Worked Example: Residue Changes in a Minibinder Against a Regulator Propeller Domain Protein

The target is a two-component regulator propeller domain-containing protein from an uncultured Duncaniella species, and the sequence used here may be only one domain of it.

Target sequence: MTKRIIILLTAILTTVAATASDNINFMHLTVKDGLCHNQISNIIRDSRGFMWFATTHGLSRYDGYEFRNYLKSTSVNGKEEIPSTSIVDIQEDADGMLWIKFNSNQYFCFNPQKETLTKSTAILTEKYGIDEEPSEIYVDSRNDMWIKTKSGNMYGA
Starting binder, a minibinder of 75 residues: MNFEIRLSGDGSDYDEEKVKKLSPAFRKVFEEAVKQVPKGATVAFKPRADNIVQLDIEYPDGSVDVEVALLPPEN

Predicted starting complex, target first:
Amino acid sequence: MTKRIIILLTAILTTVAATASDNINFMHLTVKDGLCHNQISNIIRDSRGFMWFATTHGLSRYDGYEFRNYLKSTSVNGKEEIPSTSIVDIQEDADGMLWIKFNSNQYFCFNPQKETLTKSTAILTEKYGIDEEPSEIYVDSRNDMWIKTKSGNMYGA
Amino acid sequence: MNFEIRLSGDGSDYDEEKVKKLSPAFRKVFEEAVKQVPKGATVAFKPRADNIVQLDIEYPDGSVDVEVALLPPEN
Repeated sequence: MTKRIIILLTAILTTVAATASDNINFMHLTVKDGLCHNQISNIIRDSRGFMWFATTHGLSRYDGYEFRNYLKSTSVNGKEEIPSTSIVDIQEDADGMLWIKFNSNQYFCFNPQKETLTKSTAILTEKYGIDEEPSEIYVDSRNDMWIKTKSGNMYGA
Repeated sequence: MNFEIRLSGDGSDYDEEKVKKLSPAFRKVFEEAVKQVPKGATVAFKPRADNIVQLDIEYPDGSVDVEVALLPPEN
């Protein structure tokens, strides 16, 4: 119902799509709807508006209508073998690349436009001159990337 | 993140100290989730990045469902 909060005259009235409602709707997500697995480790919304679901059996992208699934097998297009299909974390960087952490604690970088996956070490060496294995990668609220290495060093990129 | 708040007892049984750590926006979602706990189920309330909440619902028969809520835009 067009709640009275709409009378707030918020510019974004835009209060499009019934967003003026105080009611919060929970979306029920199932594998029958196209989600690759219902054991979800993390969810993000990327800068282009897609939702990404990191699961124990791959990666799902949701555009509001349908799912598209990735990384469901350890053999990936013949380029990179991934250590597992179980993804424990996902983050978007300032360039729109998705940093994916597997349950092996290894990081890979997924390019969502090219649909390609690259080992984190290749990117860290080439782009940032970091020749160490990352133990943690964190993208902060300002989109600055912080890399902690297994030796304990911390880098800002 | 690894932060979660577990709900049981038809929504009456949860760790109030964890609720105090929620932002106002997440607290609104939590209050709504409390009202919707299925009978006999355990719900794990999991704040995610970008104003997303994940609910993992475990029913008494051991089956599991997932629901997601998006916090209202702050525009």

Every structure and every outcome described below is computed by a structure prediction model; nothing has been measured at the bench.

The first variant carries one substitution, Leu70Asp, on strand 4 of the binder. It looks like a better binder than the starting design, by prediction. In the starting design, Leu70 packs against the target's Met51. Asp70 gives up that contact and forms a salt bridge with the target's Arg45, while the binder's Ile52 now packs on Met51. A plausible reason is charge: an acidic side chain suits a basic neighbor better than a greasy one does. Leu70Asp is carried forward and becomes the baseline.

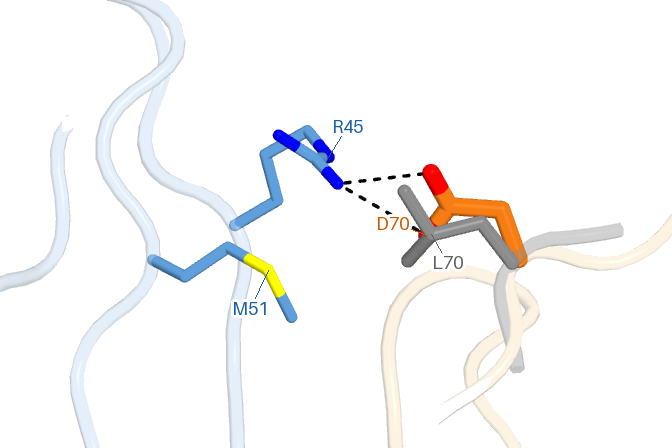
Leu70Asp on the binder, with the old side chain in gray, the new one in orange, and target residues Arg45 and Met51 in blue. Throughout, dashed lines are the polar contacts of just the one model drawn; the text goes by what most predictions agree on, which may be fewer bonds.

The next variant tests Val66Asn, also on strand 4. With Asn66 on the binder, predicted binding is far down from the baseline. Val66 pairs backbone to backbone with the target's Leu29 and packs on Asn38 and Ile40. Asn66 loses the pairing with Leu29 and the packing on Asn38; it keeps contact with Ile40 and gains a hydrogen bond to the backbone of Asn38. Some new contacts appear elsewhere, but they do not offset the change. The likely problem is a polar side chain where a nonpolar one had packed. The baseline stays as it was.

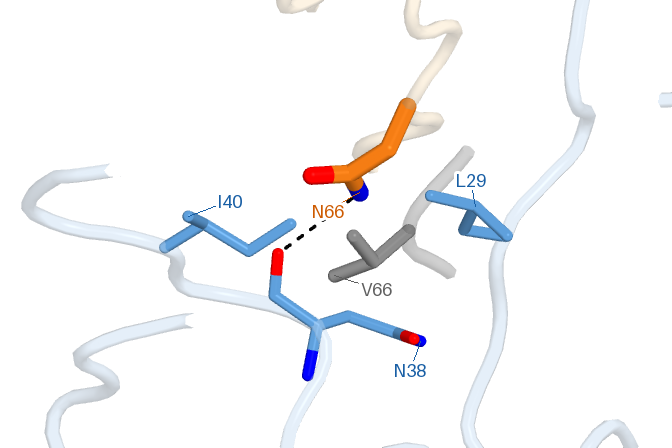
Val66Asn, with target residues Leu29, Asn38 and Ile40.

A double variant follows, Val29Ser/Gln54Leu, pairing a site on helix 2 with one on strand 3. The modeled interface is much less stable than the baseline's. Val29 packs on the target's Ile24 and Phe26, whereas the smaller, polar Ser29 reaches only Ile24. Gln54 packs on Ile40 and Ile43 and hydrogen-bonds to the backbone of Ile40; Leu54 keeps the packing but cannot make that bond through its side chain. The binder's Arg48 also loses its hydrogen bonds to the backbone of Ile40 and Ser41. Either substitution could be responsible, and the pair does not separate them. The baseline is unchanged.

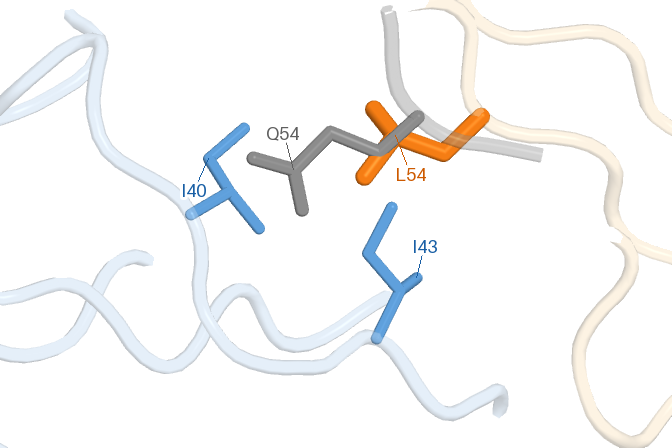
Gln54Leu, with target residues Ile40 and Ile43.

Position 29 returns in Val29Leu/Ala69Asp, the second site being on strand 4. The likely effect is that binding gets much weaker, according to the prediction. In the baseline, Val29 touches Ile24 and Phe26, and Ala69 packs on Phe26. For the variant, the model settles on no dependable placement of the binder, so its new contacts cannot be read. Putting a charged Asp beside aromatic Phe26 is a reasonable suspect, though the contribution of Val29Leu remains unknown. The baseline is retained.

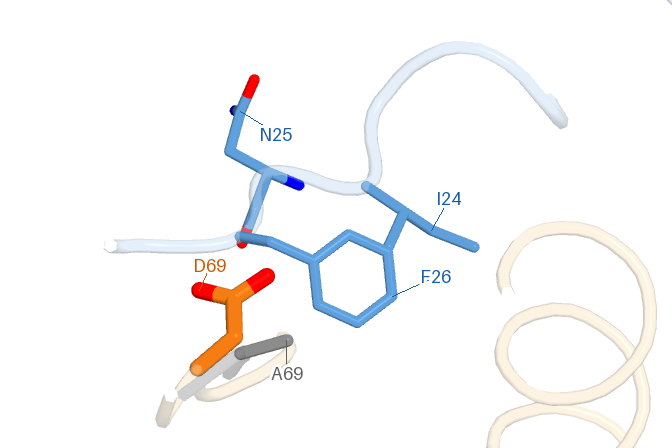
Ala69Asp, laid onto the earlier design's pose, with target residues Ile24, Asn25 and Phe26.

Ala25Gly/Pro73Glu changes two positions that have no steady contact with the target, one in helix 2 and one in a loop near the end of the chain. The binder with both substitutions is predicted to be a stronger hit than the baseline. Neither new residue gains a target contact, and the only recorded difference is a loss: the binder's Val68 no longer packs on Met27. The contacts therefore do not explain the gain, nor do they show which substitution matters. Both are carried forward in the new baseline.

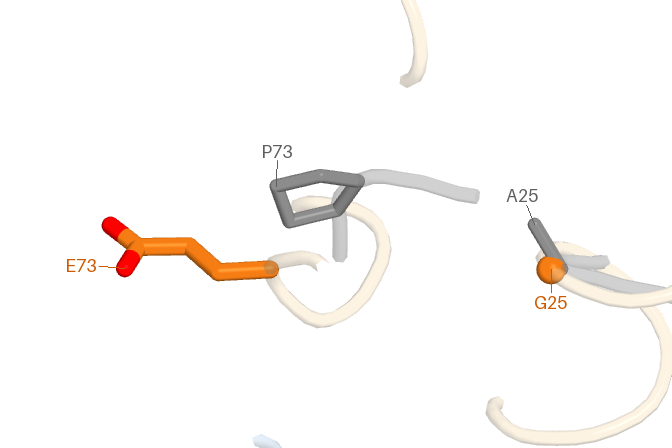
Ala25Gly and Pro73Glu on the binder, with no target residue close enough to be drawn.

Glu32Ala/Gln36Arg alters two helix 2 positions that face the target. Should both be made, recognition of the target is expected to improve. Glu32 packs on Ile24 and Phe26, and the much smaller Ala32 still does. Gln36 packs on Phe26, as does Arg36. The binder's Ala33 now reaches Phe26 as well. One possible reason is that Ala32 places a small nonpolar group, not a charged one, beside two hydrophobic target residues, but the pair leaves the credit undivided. Both substitutions join the baseline.

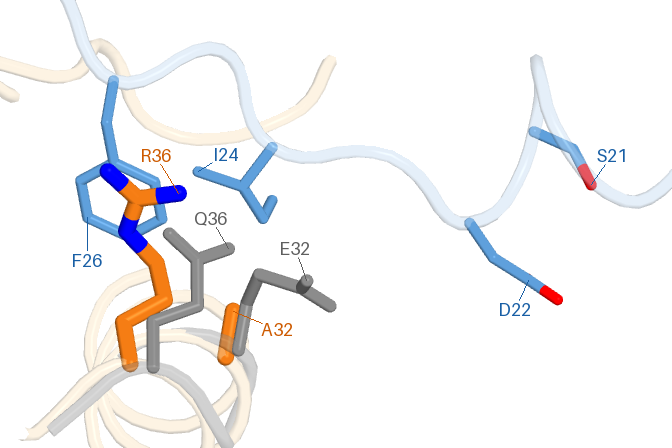
Glu32Ala and Gln36Arg, with target residues Ser21, Asp22, Ile24 and Phe26.

Arg48Leu/Ala49Val falls on strand 2. This variant looks like a far worse binder than the baseline in the prediction. Arg48 hydrogen-bonds to the backbone of Ile40 and Ser41 and packs on Asn42 and Ile43. Leu48 keeps only the contact with Ile43. Ala49 makes slight contact with Ile43 and Ile44, and Val49 offers no more. The binder's Gln54 also loses its hydrogen bond to the backbone of Ile40. Leucine's inability to hydrogen-bond through its side chain probably contributes, although Ala49Val is not tested apart from it. The baseline stands.

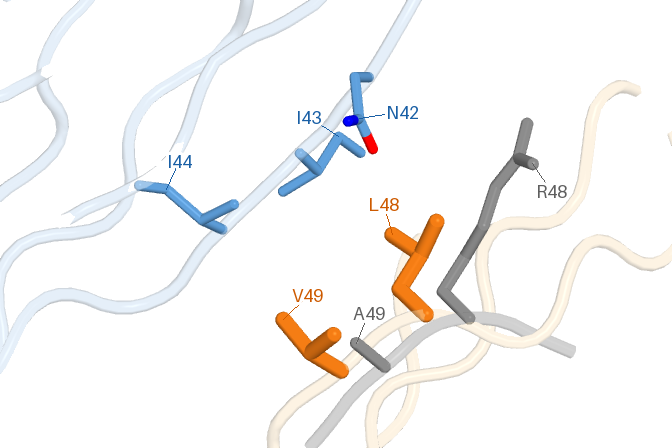
Arg48Leu and Ala49Val, with the old binder laid onto the new pose and target residues Asn42, Ile43 and Ile44.

Glu67Leu/Val68Leu places two leucines side by side on strand 4. On the binder, they send predicted binding far down from the baseline. Glu67 packs on Phe26, Met27 and His28 and hydrogen-bonds to His28; Leu67 loses the bond and the contact with Met27. Leu68 keeps its backbone pairing with Met27 and actually gains packing on Met27, Ile43 and Phe53. Meanwhile, Ile52 loses its contacts with Ile43 and Met51. More greasy contact at one position does not rescue the variant, and the loss of a polar partner for His28 may be part of the reason. The baseline is kept.

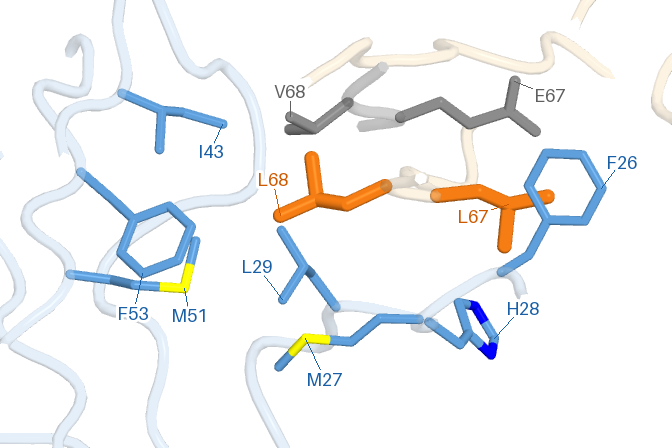
Glu67Leu and Val68Leu, with target residues Phe26, Met27, His28, Leu29, Ile43, Met51 and Phe53.

Ile52Val/Gln54Lys changes two strand 3 positions. The interface after both is plausibly far less stable, as modeled. Ile52 packs on Ile43 and Met51, while Gln54 packs on Ile40 and Ile43 and bonds to the backbone of Ile40. The variant has no reliably predicted pose, so what replaces these contacts is unknown. Lys54 would bring a positive charge to a site lined by isoleucines, a plausible difficulty, but Ile52Val cannot be excluded as a cause. The baseline does not change.

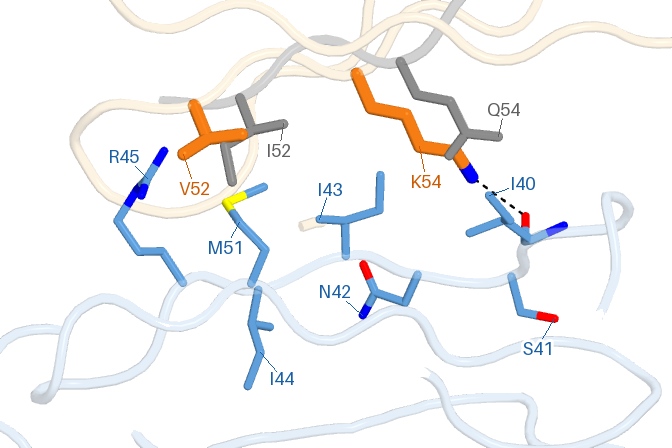
Ile52Val and Gln54Lys, with target residues Ile40, Ser41, Asn42, Ile43, Ile44, Arg45 and Met51.

Ala69Lys tests a long, charged side chain at position 69 by itself. Its likely effect is much weaker binding, again by prediction. Ala69 packs on Phe26; Lys69 still does and adds Ile24. However, the binder's Ala32 and Ala33 both lose Phe26, and Gln54 loses its hydrogen bond to the backbone of Ile40. The larger side chain probably takes up room that the helix had used against Phe26. The baseline remains in place.

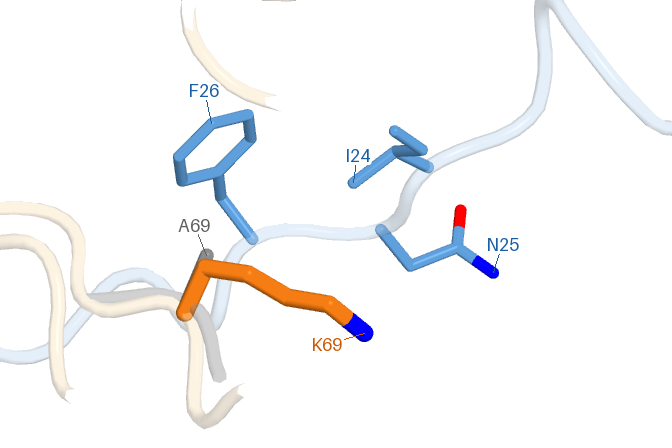
Ala69Lys, with target residues Ile24, Asn25 and Phe26.

Leu55Phe/Val66Thr combines a strand 3 substitution with one on strand 4. The binder carrying both is a much weaker predicted hit than the baseline. Phe55 packs on Phe26 just as Leu55 does. Thr66 keeps the backbone pairing with Leu29 and the contact with Ile40 but loses Asn38. Threonine is close to valine in size yet more polar, which may count against it here; the aromatic Phe55 could equally be at fault. The baseline holds.

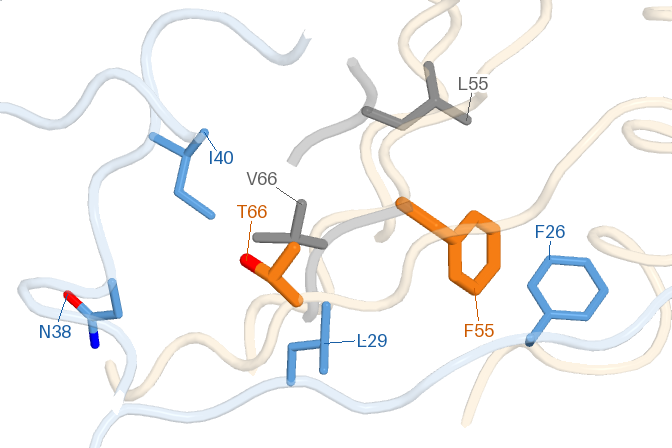
Leu55Phe and Val66Thr, with target residues Phe26, Leu29, Asn38 and Ile40.

Asp70Glu lengthens the acidic side chain introduced earlier. Should it be made, recognition of the target is predicted to deteriorate. Glu70 keeps the salt bridge with Arg45 and even adds packing on Met51. Elsewhere, though, the binder's Asp50 loses both its packing on Arg45 and its hydrogen bond to that residue's backbone, and Ile52 lets go of Met51. The longer side chain may disturb these neighbors, so keeping the charge is not enough. Asp70 stays in the baseline.

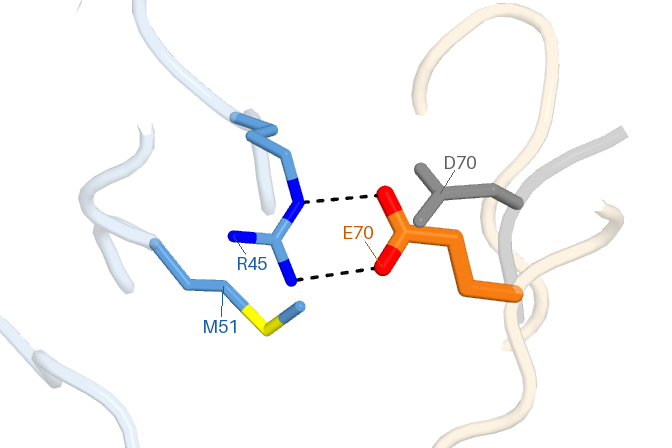
Asp70Glu, with target residues Arg45 and Met51.

Arg36Glu/Glu67Gln changes the charge at one helix 2 site and one strand 4 site. The variant looks like a worse binder than the baseline, computationally. Arg36 packs on Phe26, while Glu36 has no steady target contact. Gln67 retains the hydrogen bond to His28 and the packing on Phe26 and His28 but loses Met27. Ala33 also loses Phe26. The absent contact at position 36 is the clearest difference, though the two substitutions are not separated. The baseline is unaltered.

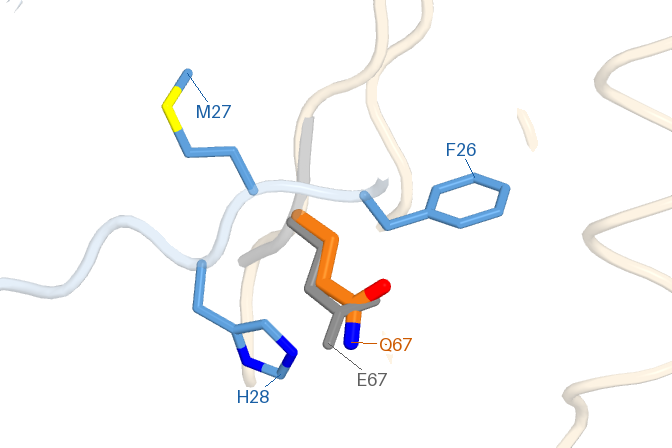
Glu67Gln, with target residues Phe26, Met27 and His28.

Val66Glu tests an acidic residue at position 66. With it on the binder, binding is predicted to be far down from the baseline. Glu66 keeps the backbone pairing with Leu29 and the contact with Asn38, but not the packing on Ile40. The whole pose shifts, and both Gln54's hydrogen bond to the backbone of Ile40 and the bond from Val64's backbone to Asn38 disappear. A charged side chain probably fits poorly where valine packs. The baseline keeps Val66.

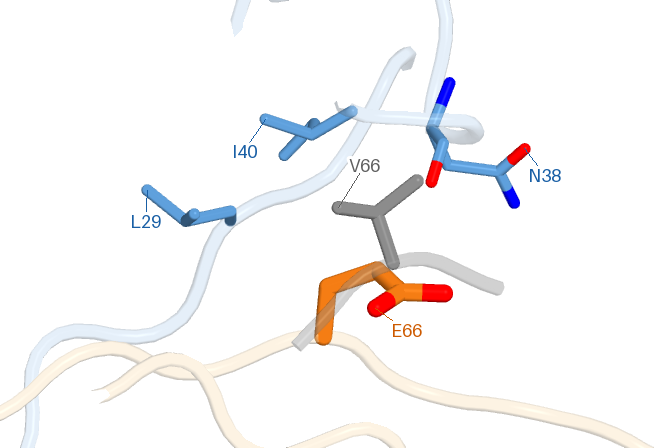
Val66Glu, with target residues Leu29, Asn38 and Ile40.

Pro72Trp puts a large aromatic residue in the loop after strand 4. The modeled interface is plausibly less stable than before. Pro72 packs on Ile24; Trp72 instead packs on Asn23 and pairs with it backbone to backbone. On helix 2, Val29 and Ala33 lose Phe26, and Ala32 loses Ile24. The bulk of tryptophan may displace the helix from these hydrophobic residues. The baseline retains Pro72.

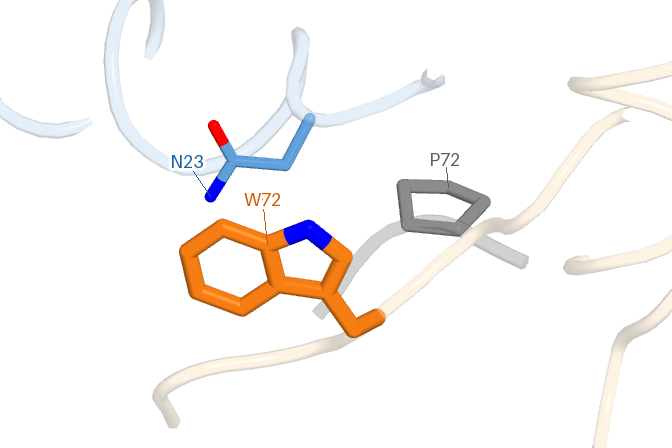
Pro72Trp, with the old binder laid onto the new pose and target residue Asn23.

Ala32Met enlarges a nonpolar side chain on helix 2. Its likely effect is that binding gets weaker, by the model's account. Met32 keeps Ile24 and Phe26 and adds Asp22, yet Ala33 loses Phe26. Size is the probable issue, since the substitution stays nonpolar and gains a contact of its own. Ala32 remains in the baseline.

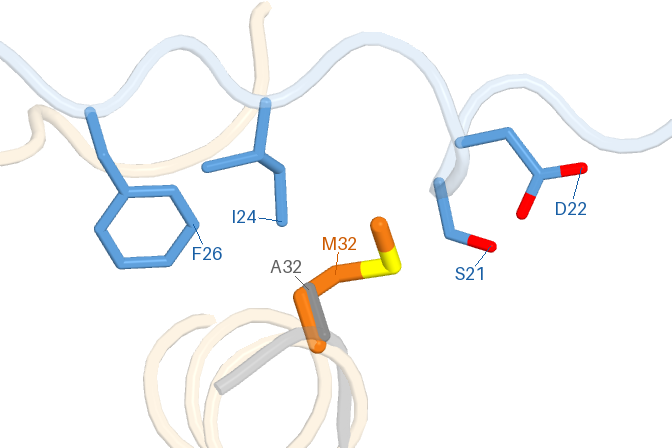
Ala32Met, with target residues Ser21, Asp22, Ile24 and Phe26.

Gln54Val/Val64Arg pairs strand 3 with strand 4. The binder with both is a far weaker predicted hit than the baseline. Val54 packs on Ile43 but loses Ile40 and the hydrogen bond to its backbone. Arg64 touches Asn38 and Gln39 only lightly, without the backbone hydrogen bond that Val64 makes to Asn38. Arg48 also loses its bonds to the backbone of Ile40 and Ser41. Losing the polar side chain at position 54 is a likely factor, but Val64Arg shares the uncertainty. The baseline is again kept.

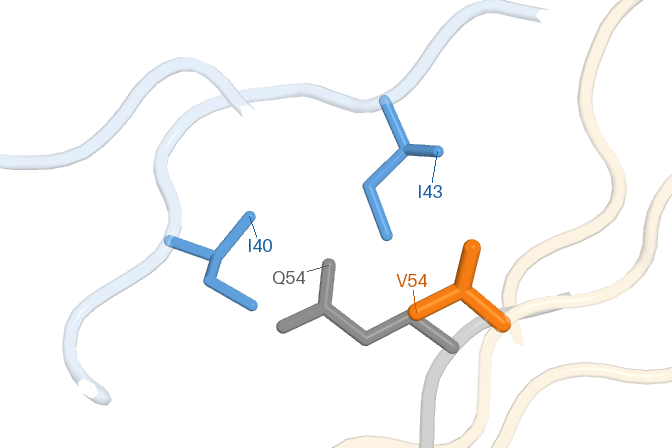
Gln54Val, with target residues Ile40 and Ile43.

The best design overall is therefore the baseline that combines Leu70Asp, Ala25Gly/Pro73Glu and Glu32Ala/Gln36Arg. It is predicted to be far better than the starting design.

Final binder: MNFEIRLSGDGSDYDEEKVKKLSPGFRKVFEAAVKRVPKGATVAFKPRADNIVQLDIEYPDGSVDVEVADLPEEN

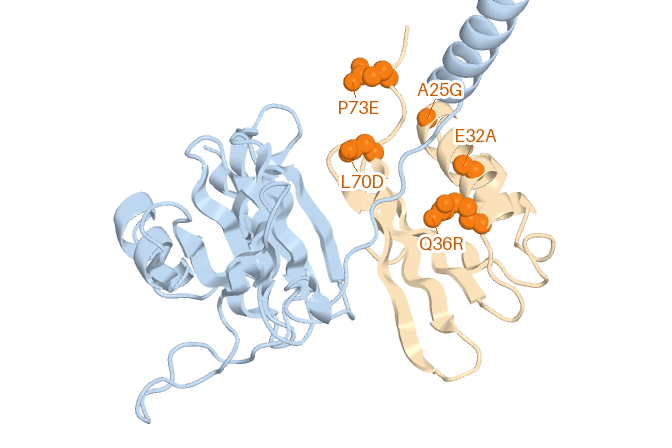
The whole final complex, with the target in pale blue, the binder in pale orange, and the side chains that differ from the start as orange spheres.

Taken together, the predictions favor a binder that meets this target in three ways. Against Ile24 and Phe26, they favor small or modest nonpolar residues on the binder: Ala32, Ala69 and probably Val29. Methionine at 32 and lysine at 69 each do worse alone, so bulk is best avoided there even when it adds a contact. Arg36 also touches Phe26, but its benefit is known only alongside Ala32.

Along the target's strand and loop from Asn38 to Arg45, the predictions favor side chains that can hydrogen-bond to the backbone. Arg48 and Gln54 fill this role, and every replacement tried at either site fares far worse, though always with a second substitution present. Nearby, Val66 should stay nonpolar: asparagine and glutamate each fail there alone, and threonine fails in a pair. At Arg45, a short acid is favored, with Asp70 ahead of both leucine and glutamate.

Glu67, which bonds to His28, is worth keeping, although its replacements were tested only in pairs. Finally, Ala25Gly/Pro73Glu is a reminder that a predicted gain can come from positions away from the interface, for reasons the contacts do not reveal.